The target is a GIY-YIG nuclease family protein from Zooshikella ganghwensis. The site lies toward its C-terminus, and the binder is an antibody Fv.

Target sequence: MVKAAIQLNRYTSIKQASVHLLLMKKEPPTQQNWFVYLIDSDAGLYCGITTNVNRRFSEHLSGKGAKFFRRAAPKQIVYVECCANRADASQRENQIKRLTRKQKLQLIANTQ

Starting Fv sequences: VH: EVQLVESGGGLVQPGGSLRLSCAASGYTSSKYSFHWVRQAPGKGLEWVGYNNARYGIQNYNEKFKGRFTISSDKSKNTAYLQMNSLRAEDTAVYYCSRAYFGSYFAYWGQGTLVTVSS VL: DIQMTQSPSSLSASVGDRVTITCRASQAINYQFAWYQQKPGKAPKLLIYSISNLHTGVPSRFSGSGSGTDFTLTISSLQPEDFATYYCQEASLNSSTFGQGTKVEIK

The two are predicted to dock like this:
């Protein structure tokens, strides 16, 4: 909430008002979150990794993403899993890509 | 914001049956899975299983197979745990939970106590 | 399937102490791993997910590490609100397994 207020008010530096400590938040996070995700489409389930699932979905949707989506547009993110780092996400991506469709649906159903 | 509320716990005799409910509120429309986790008095956490009504998929801890059934009603944002052939060792607090970013249980109800005793 | 053994089963500590809890898996974990905190009479709370990532609202004094079969939860400076039972968890495609718990008590 408070973060959003700062981002929305471009005049904060001008008004300076009573913007409080809640806006000056703690130490930068040490985590670099990596995600493995599945996207549903008429061409099947696509598996990828990214640091920002919403941004990557938008790239896929706009044609700036994977070639897979040239056959059918992405419909929806149907699975997201957080991994400790890029190497773990890449390894997990490979594991998920080897799953059968039935197993991918079980993975999705467990968490979504 | 997101809330899970279990109900239906109580005292039941061995061999009896009981149906627990888990009502979800404040939930985004993109989540359908419900997990059950139990905890016997003074003991640790034990995963029971899940159901996902959107995909028609459920899975159970092998320990409970045949006796416990998890179901859910998408239209009511509600899950159920049907427990049959209850035994004294099924005495526990039963939690419902939802996973986030994988099988990480980020949302929990308050739990409902089931006591199986003659 | 995978068994998760926590050490110690319980410990006593004072406010300000550094506390370390370990979780050992019977096989290497290639999937999901998390830590939970539970206070008496309350539901568990997700503390750390994906080995080392703090869940929203968890203080920075908590940290997690590990790989393979050995995982560690560390509390750098124990606070009064940290007296609780801690559980590790692994999850696979078909199951989820918790450790037996580690109770952290006031000395």
């Amino acid at each position: 909430m408070v973060k959003a207020a700062i981002q929305l008010n471009r005049y904060t530096s001008i008004k300076q008002a009573s913007v409080h400590l809640l806006l000056m938040k703690k130490e930068p996070p040490t985590q670099q979150n990596w995600f493995v995700y599945l996207i549903d489409s008429d061409a099947g389930l696509y598996c990828g990794i990214t640091t920002n699932v919403n941004r990557r979905f938008s790239e896929h949707l706009s044609g700036k993403g994977a070639k897979f989506f040239r056959r059918a547009a992405p419909k929806q993110i149907v699975y997201v899993e957080c991994c400790a780092n890029r190497a773990d996400a890449s390894q997990r991506e490979n594991q998920i890509k080897r799953l059968t469709r039935k197993q991918k649906l079980q993975l999705i159903a467990n968490t979504q | 914001e997101v809330q899970l509320v279990e109900s239906g716990g109580g005292l039941v005799q061995p061999g009896g049956s009981l149906r627990l409910s888990c009502a979800a509120s404040g939930y985004t429309s993109s989540k359908y899975s419900f997990h059950w986790v139990r905890q016997a008095p003074g003991k640790g956490l034990e995963w029971v299983g899940y159901n996902n009504a959107r995909y028609g998929i459920q899975n159970y801890n092998e320990k409970f197979k045949g006796r416990f059934t998890i179901s859910s009603d998408k239209s009511k944002n509600t899950a159920y745990l049907q427990m049959n052939s209850l035994r004294a060792e099924d005495t526990a607090v039963y939690y419902c939970s939802r996973a986030y970013f994988g099988s990480y249980f980020a949302y929990w109800g308050q739990g409902t106590l089931v006591t199986v005793s003659s | 399937d995978i068994q998760m053994t926590q050490s110690p089963s319980s410990l006593s500590a004072s406010v300000g102490d550094r506390v370390t809890i370990t979780c050992r898996a019977s096989q290497a974990i290639n999937y999901q791993f998390a830590w939970y905190q539970q206070k008496p009479g309350k539901a568990p709370k997700l503390l750390i997910y994906s080995i080392s990532n703090l869940h929203t609202g968890v203080p920075s004094r908590f940290s997690g590490s590990g790989s393979g079969t050995d995982f560690t939860l560390t509390i750098s400076s124990l606070q009064p609100e940290d007296f609780a039972t801690y559980y590790c968890q692994e999850a696979s495609l078909n199951s989820s397994t918790f450790g037996q718990g580690t109770k952290v008590e006031i000395k």

The site takes in a strand from Y79 to C83, the helical residues R92 and Q95, and a helical stretch from Q103 to T111 that leads into the terminal Q112. Target residues carry no prefix, while H: and L: mark the binder's heavy and light chains. Numbering is sequential along each chain and follows no antibody scheme. All structures and binding outcomes here are computed, not measured. Each design mutates the baseline, meaning the best design so far.

## Design 1: L:S50M

Applied to the baseline, L:S50M is predicted to strongly disfavor binding. The serine, in CDR-L2, only grazes C82, C83 and A84, and with methionine the Fv cannot be placed reliably. There may be too little room beside the strand for a long side chain.

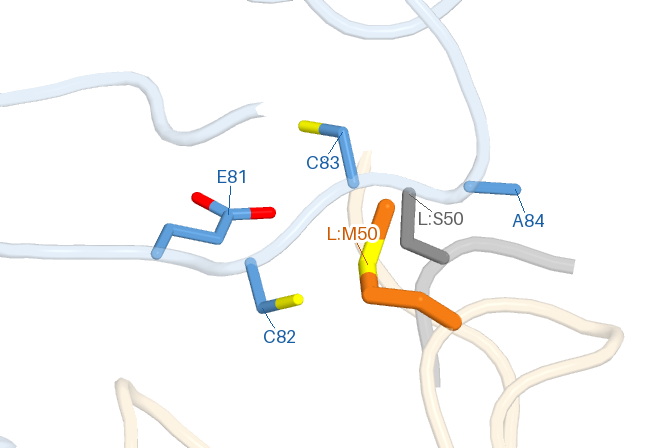
L:S50M is shown with the old side chain in gray, the new one in orange, and target residues E81, C82, C83 and A84 in blue. Here and below, any dashes link polar atoms that lie close in one sampled model; only those that persist from model to model count as bonds in the text.

## Design 2: H:Y50N

Modelled binding strength for the H:Y50N variant seems far lower than for the baseline. This CDR-H2 tyrosine rests against A109 and N110, and the variant finds no dependable binding mode. Asparagine is probably too short and polar to cover that part of the helix.

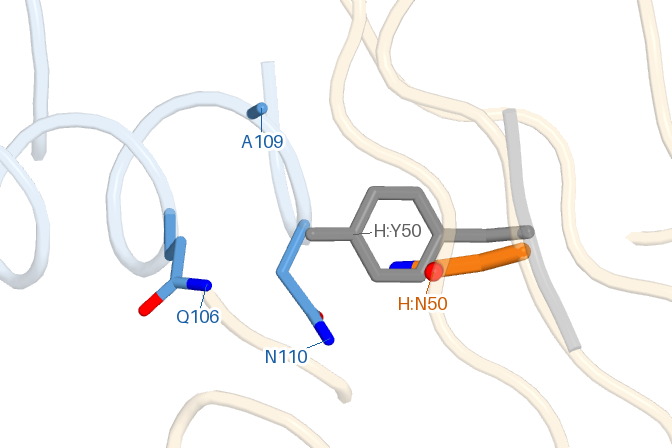
H:Y50N is overlaid on the earlier design's pose, beside target residues Q106, A109 and N110.

## Design 3: H:Y32K and H:S33F

Predicted affinity for the variant with H:Y32K and H:S33F goes down sharply. Both CDR-H1 positions form backbone-to-backbone hydrogen bonds with Q112, and the serine also bonds to the backbone of N110. No convincing complex remains. Phenylalanine lacks the hydroxyl and may crowd the end of the helix, but the two mutations cannot be judged separately.

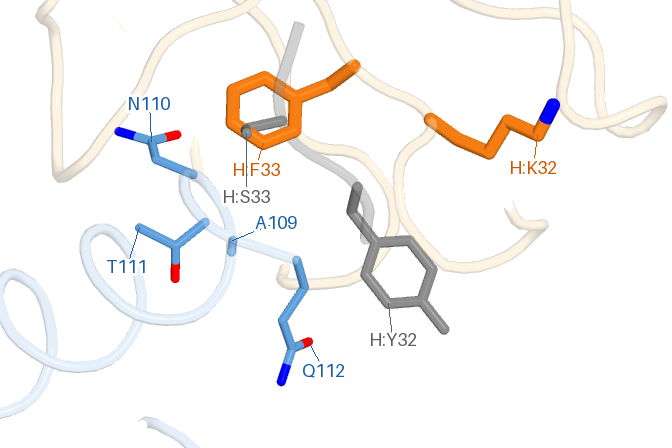
H:Y32K and H:S33F appear with target residues A109 through Q112.

## Design 4: H:Y55H

H:Y55H is expected to greatly weaken binding to the target. The CDR-H2 tyrosine lies on I108 and A109, whereas the histidine variant has no well-defined position. A smaller, more polar ring is plausibly a poor cover for these hydrophobic residues.

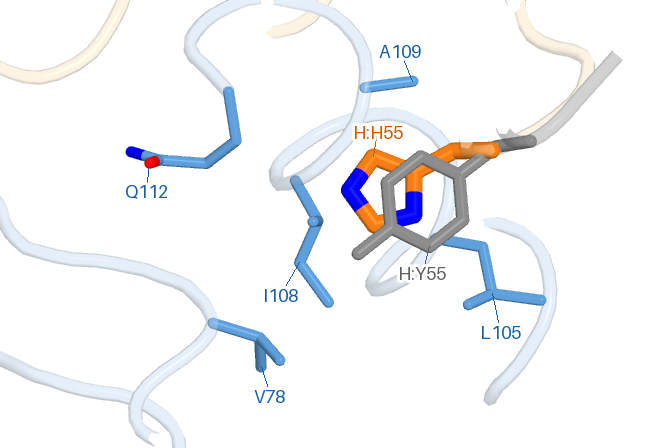
H:Y55H is overlaid on the earlier design's pose, near target residues L105, I108 and A109.

## Design 5: L:Y31N

Given L:Y31N, the variant is expected to surpass the baseline in binding the target. The CDR-L1 tyrosine leans on R92, while asparagine hydrogen-bonds to it. An amide oxygen is a good acceptor for arginine, which may explain the gain. Elsewhere, H:Y100 gains packing against M24, and L:Q32 loses its hydrogen bonds to Y79 and E81. This design becomes the baseline.

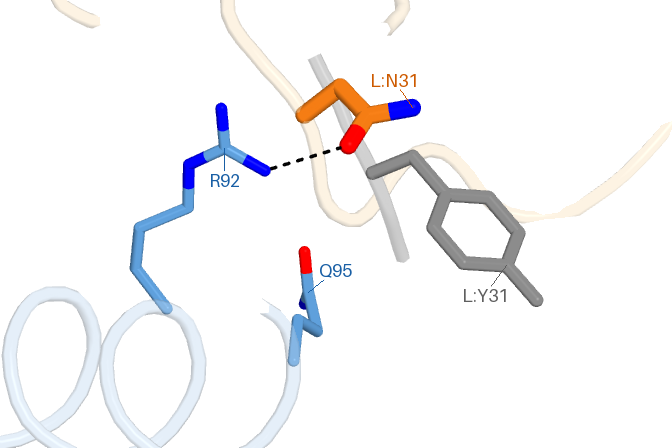
L:Y31N is shown with target residues R92 and Q95.

## Design 6: H:I57L

The computed effect of H:I57L on binding is negative. Both isomers contact L105, Q106 and A109 from CDR-H2. However, H:S33 loses its backbone bond with Q112, and L:L93 loses its packing against Q106. Moving the side chain's branch point may alter how the helix sits against the other loops.

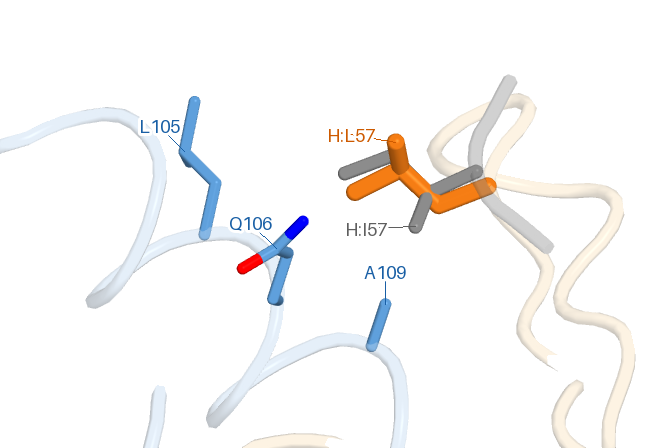
H:I57L appears with target residues L105, Q106 and A109.

## Design 7: H:S33R

Applied to the baseline, H:S33R heavily disfavors predicted binding. Serine hydrogen-bonds to the main chain at N110 and Q112, and with arginine no reliable complex emerges. Such a close approach to the target's backbone probably leaves little space for a long, charged residue.

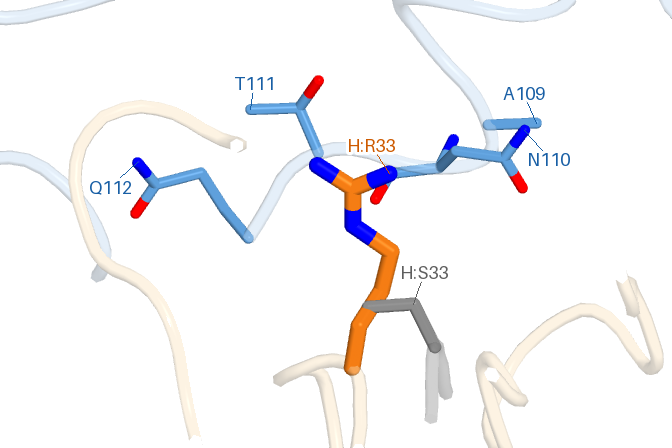
H:S33R is shown with target residues A109 through Q112.

## Design 8: H:F101H

Computed binding strength for the H:F101H variant seems much lower than for the baseline. This CDR-H3 phenylalanine packs among I6, L23, M24, V80 and C82, and its backbone bonds to that of C82. The variant's placement is uncertain. These neighbors are nonpolar, so histidine would likely give up water without finding partners for its ring nitrogens.

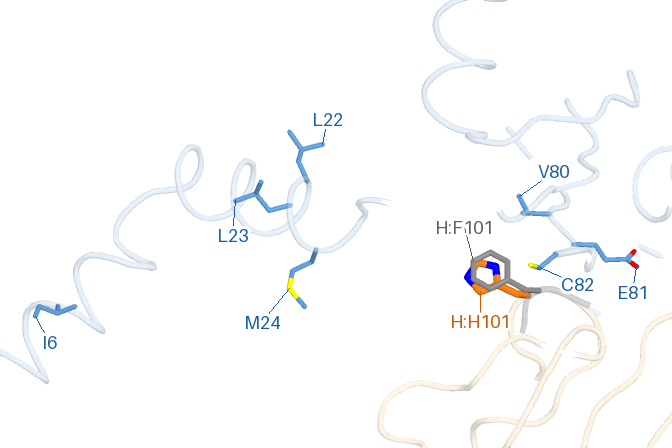
H:F101H appears with target residues including I6, L23, M24, V80 and C82.

## Design 9: H:S29F and H:R54Y

Predicted affinity for the variant with H:S29F and H:R54Y drops steeply. H:S29, in CDR-H1, has no lasting contact with the target, and H:R54, in CDR-H2, merely brushes Q76. The variant nevertheless fails to settle into a clear pose, a result these sparse contacts do not explain.

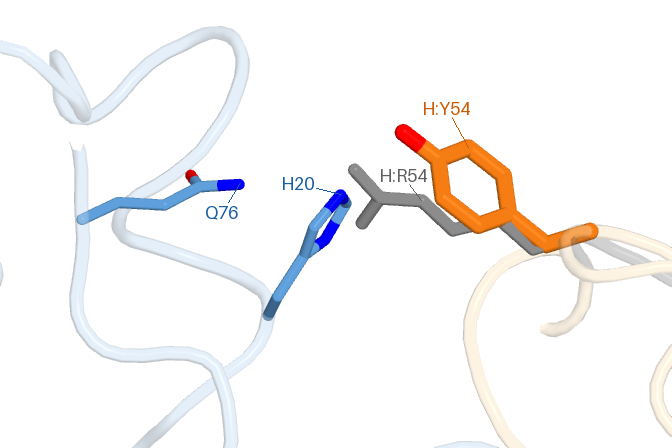
H:R54Y is overlaid on the earlier design's pose, with target residues H20 and Q76.

## Design 10: H:K31G and H:R54Y

Together, H:K31G and H:R54Y are predicted to weaken binding. The CDR-H1 lysine bonds to the backbone of T111 and lies against Q112, while glycine keeps only a faint contact with Q112. The new tyrosine makes no consistent contact, and H:I57 stops packing against Q106. Losing the lysine's interactions could matter, but its share of the decline is not isolated.

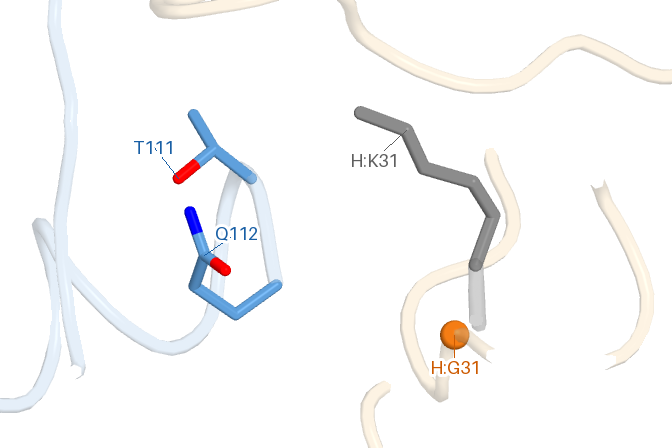
H:K31G is shown with target residues T111 and Q112.

## Design 11: H:F101L

Given H:F101L, the variant is expected to bind better than the baseline. Leucine keeps the packing against V80 and C82 and the backbone bond with C82. It gives up I6, L23 and M24, and H:Y100 also leaves M24. Taken with the histidine result, this suggests that a nonpolar fit against the strand matters more than aromaticity or reach. The baseline now carries L:Y31N and H:F101L.

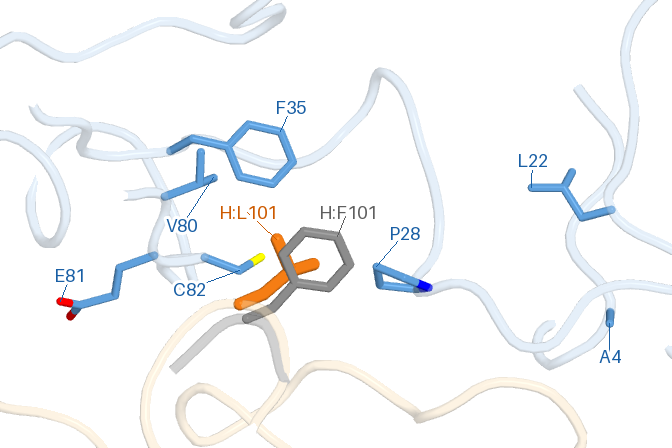
H:F101L appears with target residues including F35, V80, E81 and C82.

## Design 12: H:A99I and L:A91R

The predicted effect of H:A99I with L:A91R is strongly negative. In CDR-H3, isoleucine contacts T111 as alanine does. In CDR-L3, arginine adds a hydrogen bond to N110 from a previously unengaged position. The pose shifts, however: H:L101 reaches I6 but loses its backbone bond with C82, and the bonds from H:Y50 to the Q106 backbone and from H:S103 to N110 disappear. The added bulk probably displaces the target.

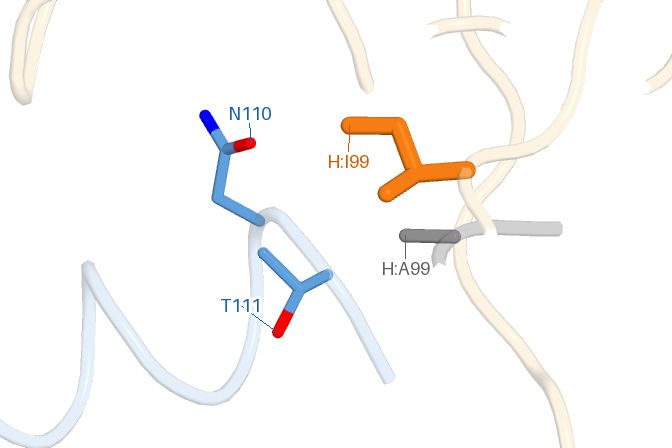
H:A99I is shown with target residues N110 and T111.

## Design 13: H:Y55L

Applied to the baseline, H:Y55L is computed to strongly disfavor binding. Leucine still contacts I108 and A109, and L:N30 gains packing against Q95. At Q112, though, H:K31 loses its packing and H:Y32 trades a backbone hydrogen bond for simple contact. Since histidine also fares badly, tyrosine's full size and shape may help position the target's C-terminus.

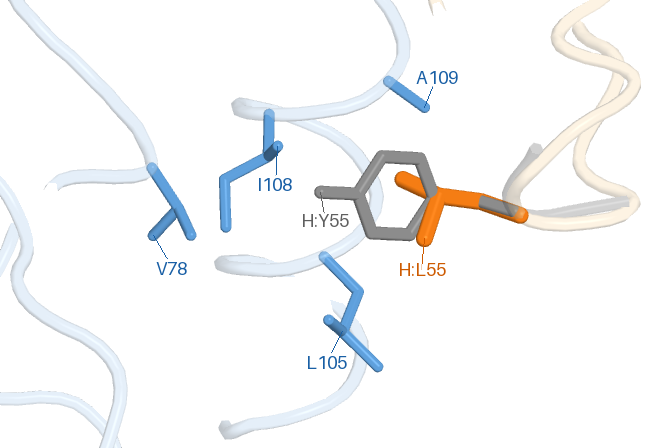
H:Y55L appears with target residues V78, L105, I108 and A109.

## Design 14: L:Q32N

Modelled binding strength for the L:Q32N variant seems far below that of the baseline. The CDR-L1 glutamine sits against E81, and the variant yields no trustworthy arrangement. Asparagine offers the same amide on a chain one carbon shorter, so reach may be what matters.

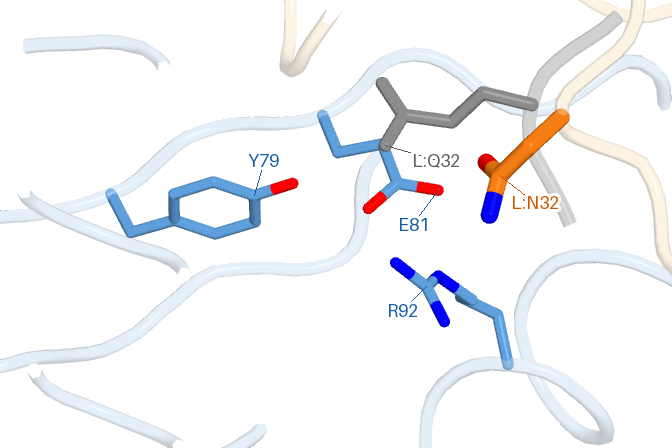
L:Q32N is overlaid on the earlier design's pose, with target residues Y79, E81 and R92.

## Design 15: H:R54Y

Predicted affinity for the variant with H:R54Y alone falls a long way. Arginine's glancing contact with Q76 goes, tyrosine finds no stable partner, and the Fv moves on the target. H:S33 gains a hydrogen bond to the Q112 backbone and H:H35 gains one to N110, but Q112 loses its packing with H:K31 and its backbone bond with H:Y32. The cost appears indirect, and this mutation may also contribute to the losses in designs 9 and 10.

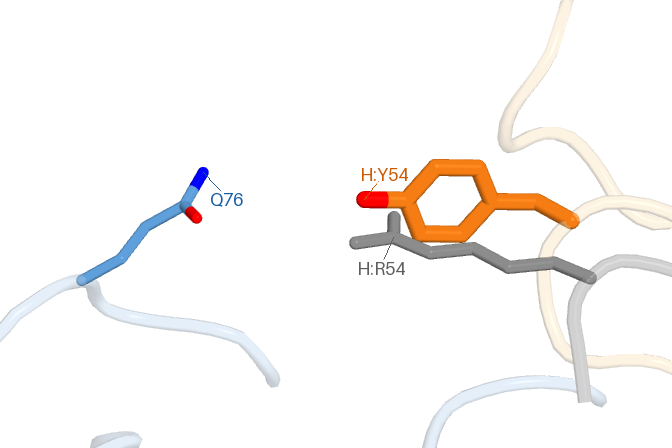
H:R54Y is shown with target residue Q76.

## Design 16: H:A99I

The modelled effect of H:A99I alone is negative. Contact with T111 persists, but H:L101 again loses its backbone bond with C82, suggesting that the larger residue nudges CDR-H3 off the strand. The decline is milder than in design 12, which implies that L:A91R adds harm there despite its hydrogen bond.

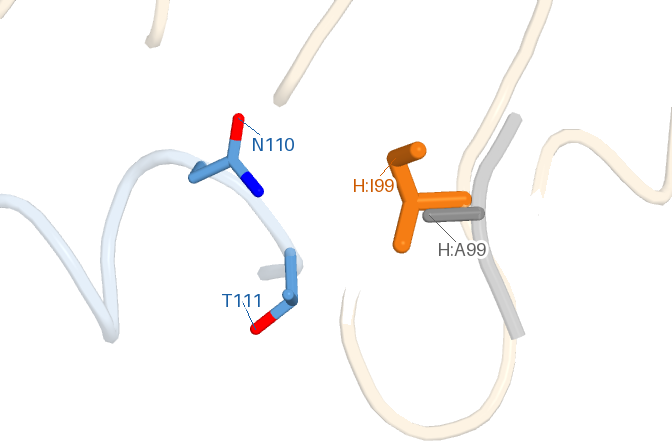
H:A99I appears beside target residues N110 and T111.

## Design 17: H:Y50M and L:Y49I

Given H:Y50M and L:Y49I, the variant is expected to outdo the baseline in binding. Methionine keeps the packing against A109 but gives up tyrosine's contact with N110 and its bond to the Q106 backbone. Isoleucine, at a framework position, preserves the contact with C82.

Around them, H:Y55 reaches L105, L:N53 bonds to the C83 backbone, and the backbone of L:L93 bonds to N110. H:A99 loses its packing against T111, H:S103 its bond to N110, and L:S50 its bond to the A84 backbone. Smaller nonpolar side chains may let the interface settle more favorably, though neither mutation can be credited alone. Both are carried forward.

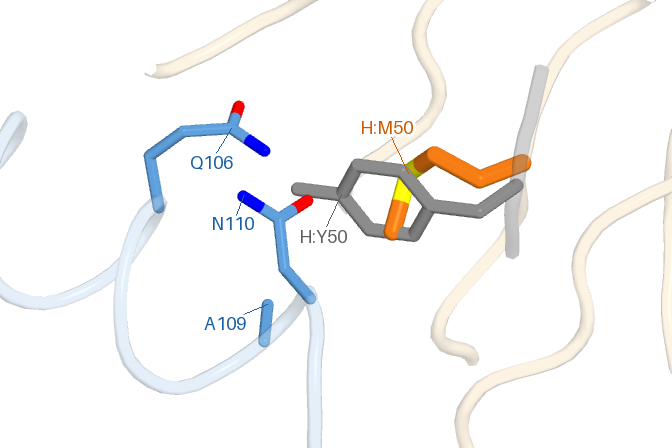
H:Y50M is shown with target residues Q106, A109 and N110.

## Design 18: H:S33T and H:I57T

The computed effect of H:S33T with H:I57T is severely negative. The serine bonds to the backbone at N110 and Q112, and the isoleucine covers L105, Q106 and A109. With both replaced, no credible complex forms. An extra methyl group may crowd the first position, or a hydroxyl may spoil the packing at the second.

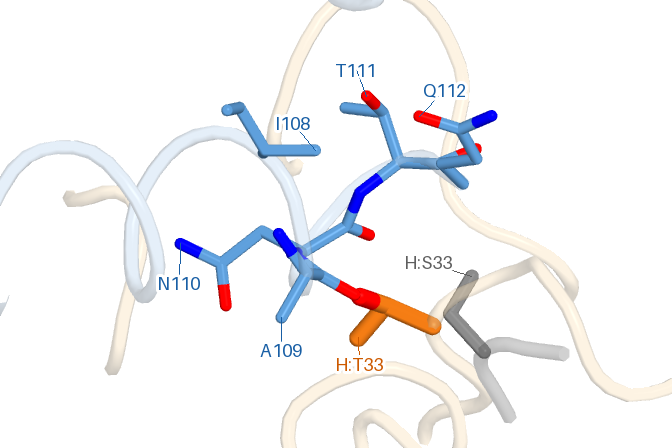
H:S33T is overlaid on the earlier design's pose, with target residues I108 through Q112.

## The final design

The best design is design 17, which carries H:Y50M, H:F101L, L:Y31N and L:Y49I. It is predicted to bind far better than the starting Fv, and its interface is modelled with confidence.

Final Fv sequences: VH: EVQLVESGGGLVQPGGSLRLSCAASGYTSSKYSFHWVRQAPGKGLEWVGMNNARYGIQNYNEKFKGRFTISSDKSKNTAYLQMNSLRAEDTAVYYCSRAYLGSYFAYWGQGTLVTVSS VL: DIQMTQSPSSLSASVGDRVTITCRASQAINNQFAWYQQKPGKAPKLLIISISNLHTGVPSRFSGSGSGTDFTLTISSLQPEDFATYYCQEASLNSSTFGQGTKVEIK

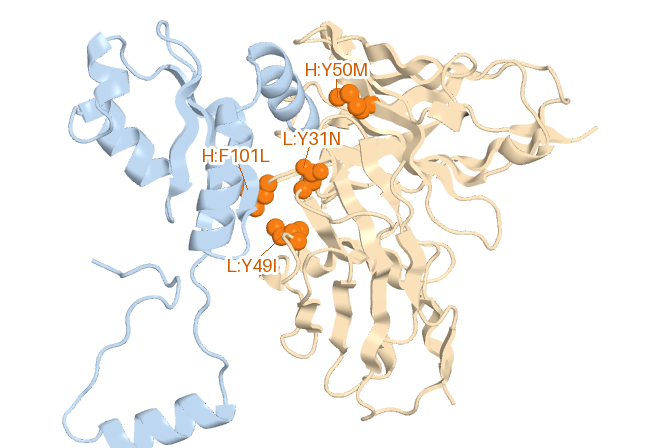
The whole final complex shows the target in pale blue and the binder in pale orange, with side chains that differ from the start as orange spheres.

## What the target wants from a binder

At the target's C-terminus, the predictions favor polar groups that meet the backbone. H:S33, H:H35 and H:N52 supply these hydrogen bonds, and the small serine is preferred to every replacement tried. Along the helix they favor largely nonpolar cover: tyrosine at H:55, isoleucine at H:57, a sizable residue such as methionine at H:50, and L:L93 against Q103, Q106 and L107.

On the strand, they favor leucine at H:101, packed against F35, V80 and C82, with backbone bonds from H:L101 to C82 and from H:G102 to V80. The light chain adds glutamine at L:32 against E81, and L:I49, L:S50 and L:N53 around C82. Asparagine is preferred to tyrosine at L:31, although its bond to R92 is not among the final contacts.

The predictions argue against added bulk at H:33, H:99 and L:50, smaller polar residues at H:50, H:55 and H:101, and tyrosine at H:54. Even a substitution that keeps its own contacts, such as leucine at H:55 or H:57, can be disfavored, apparently by disturbing backbone hydrogen bonds elsewhere in the interface.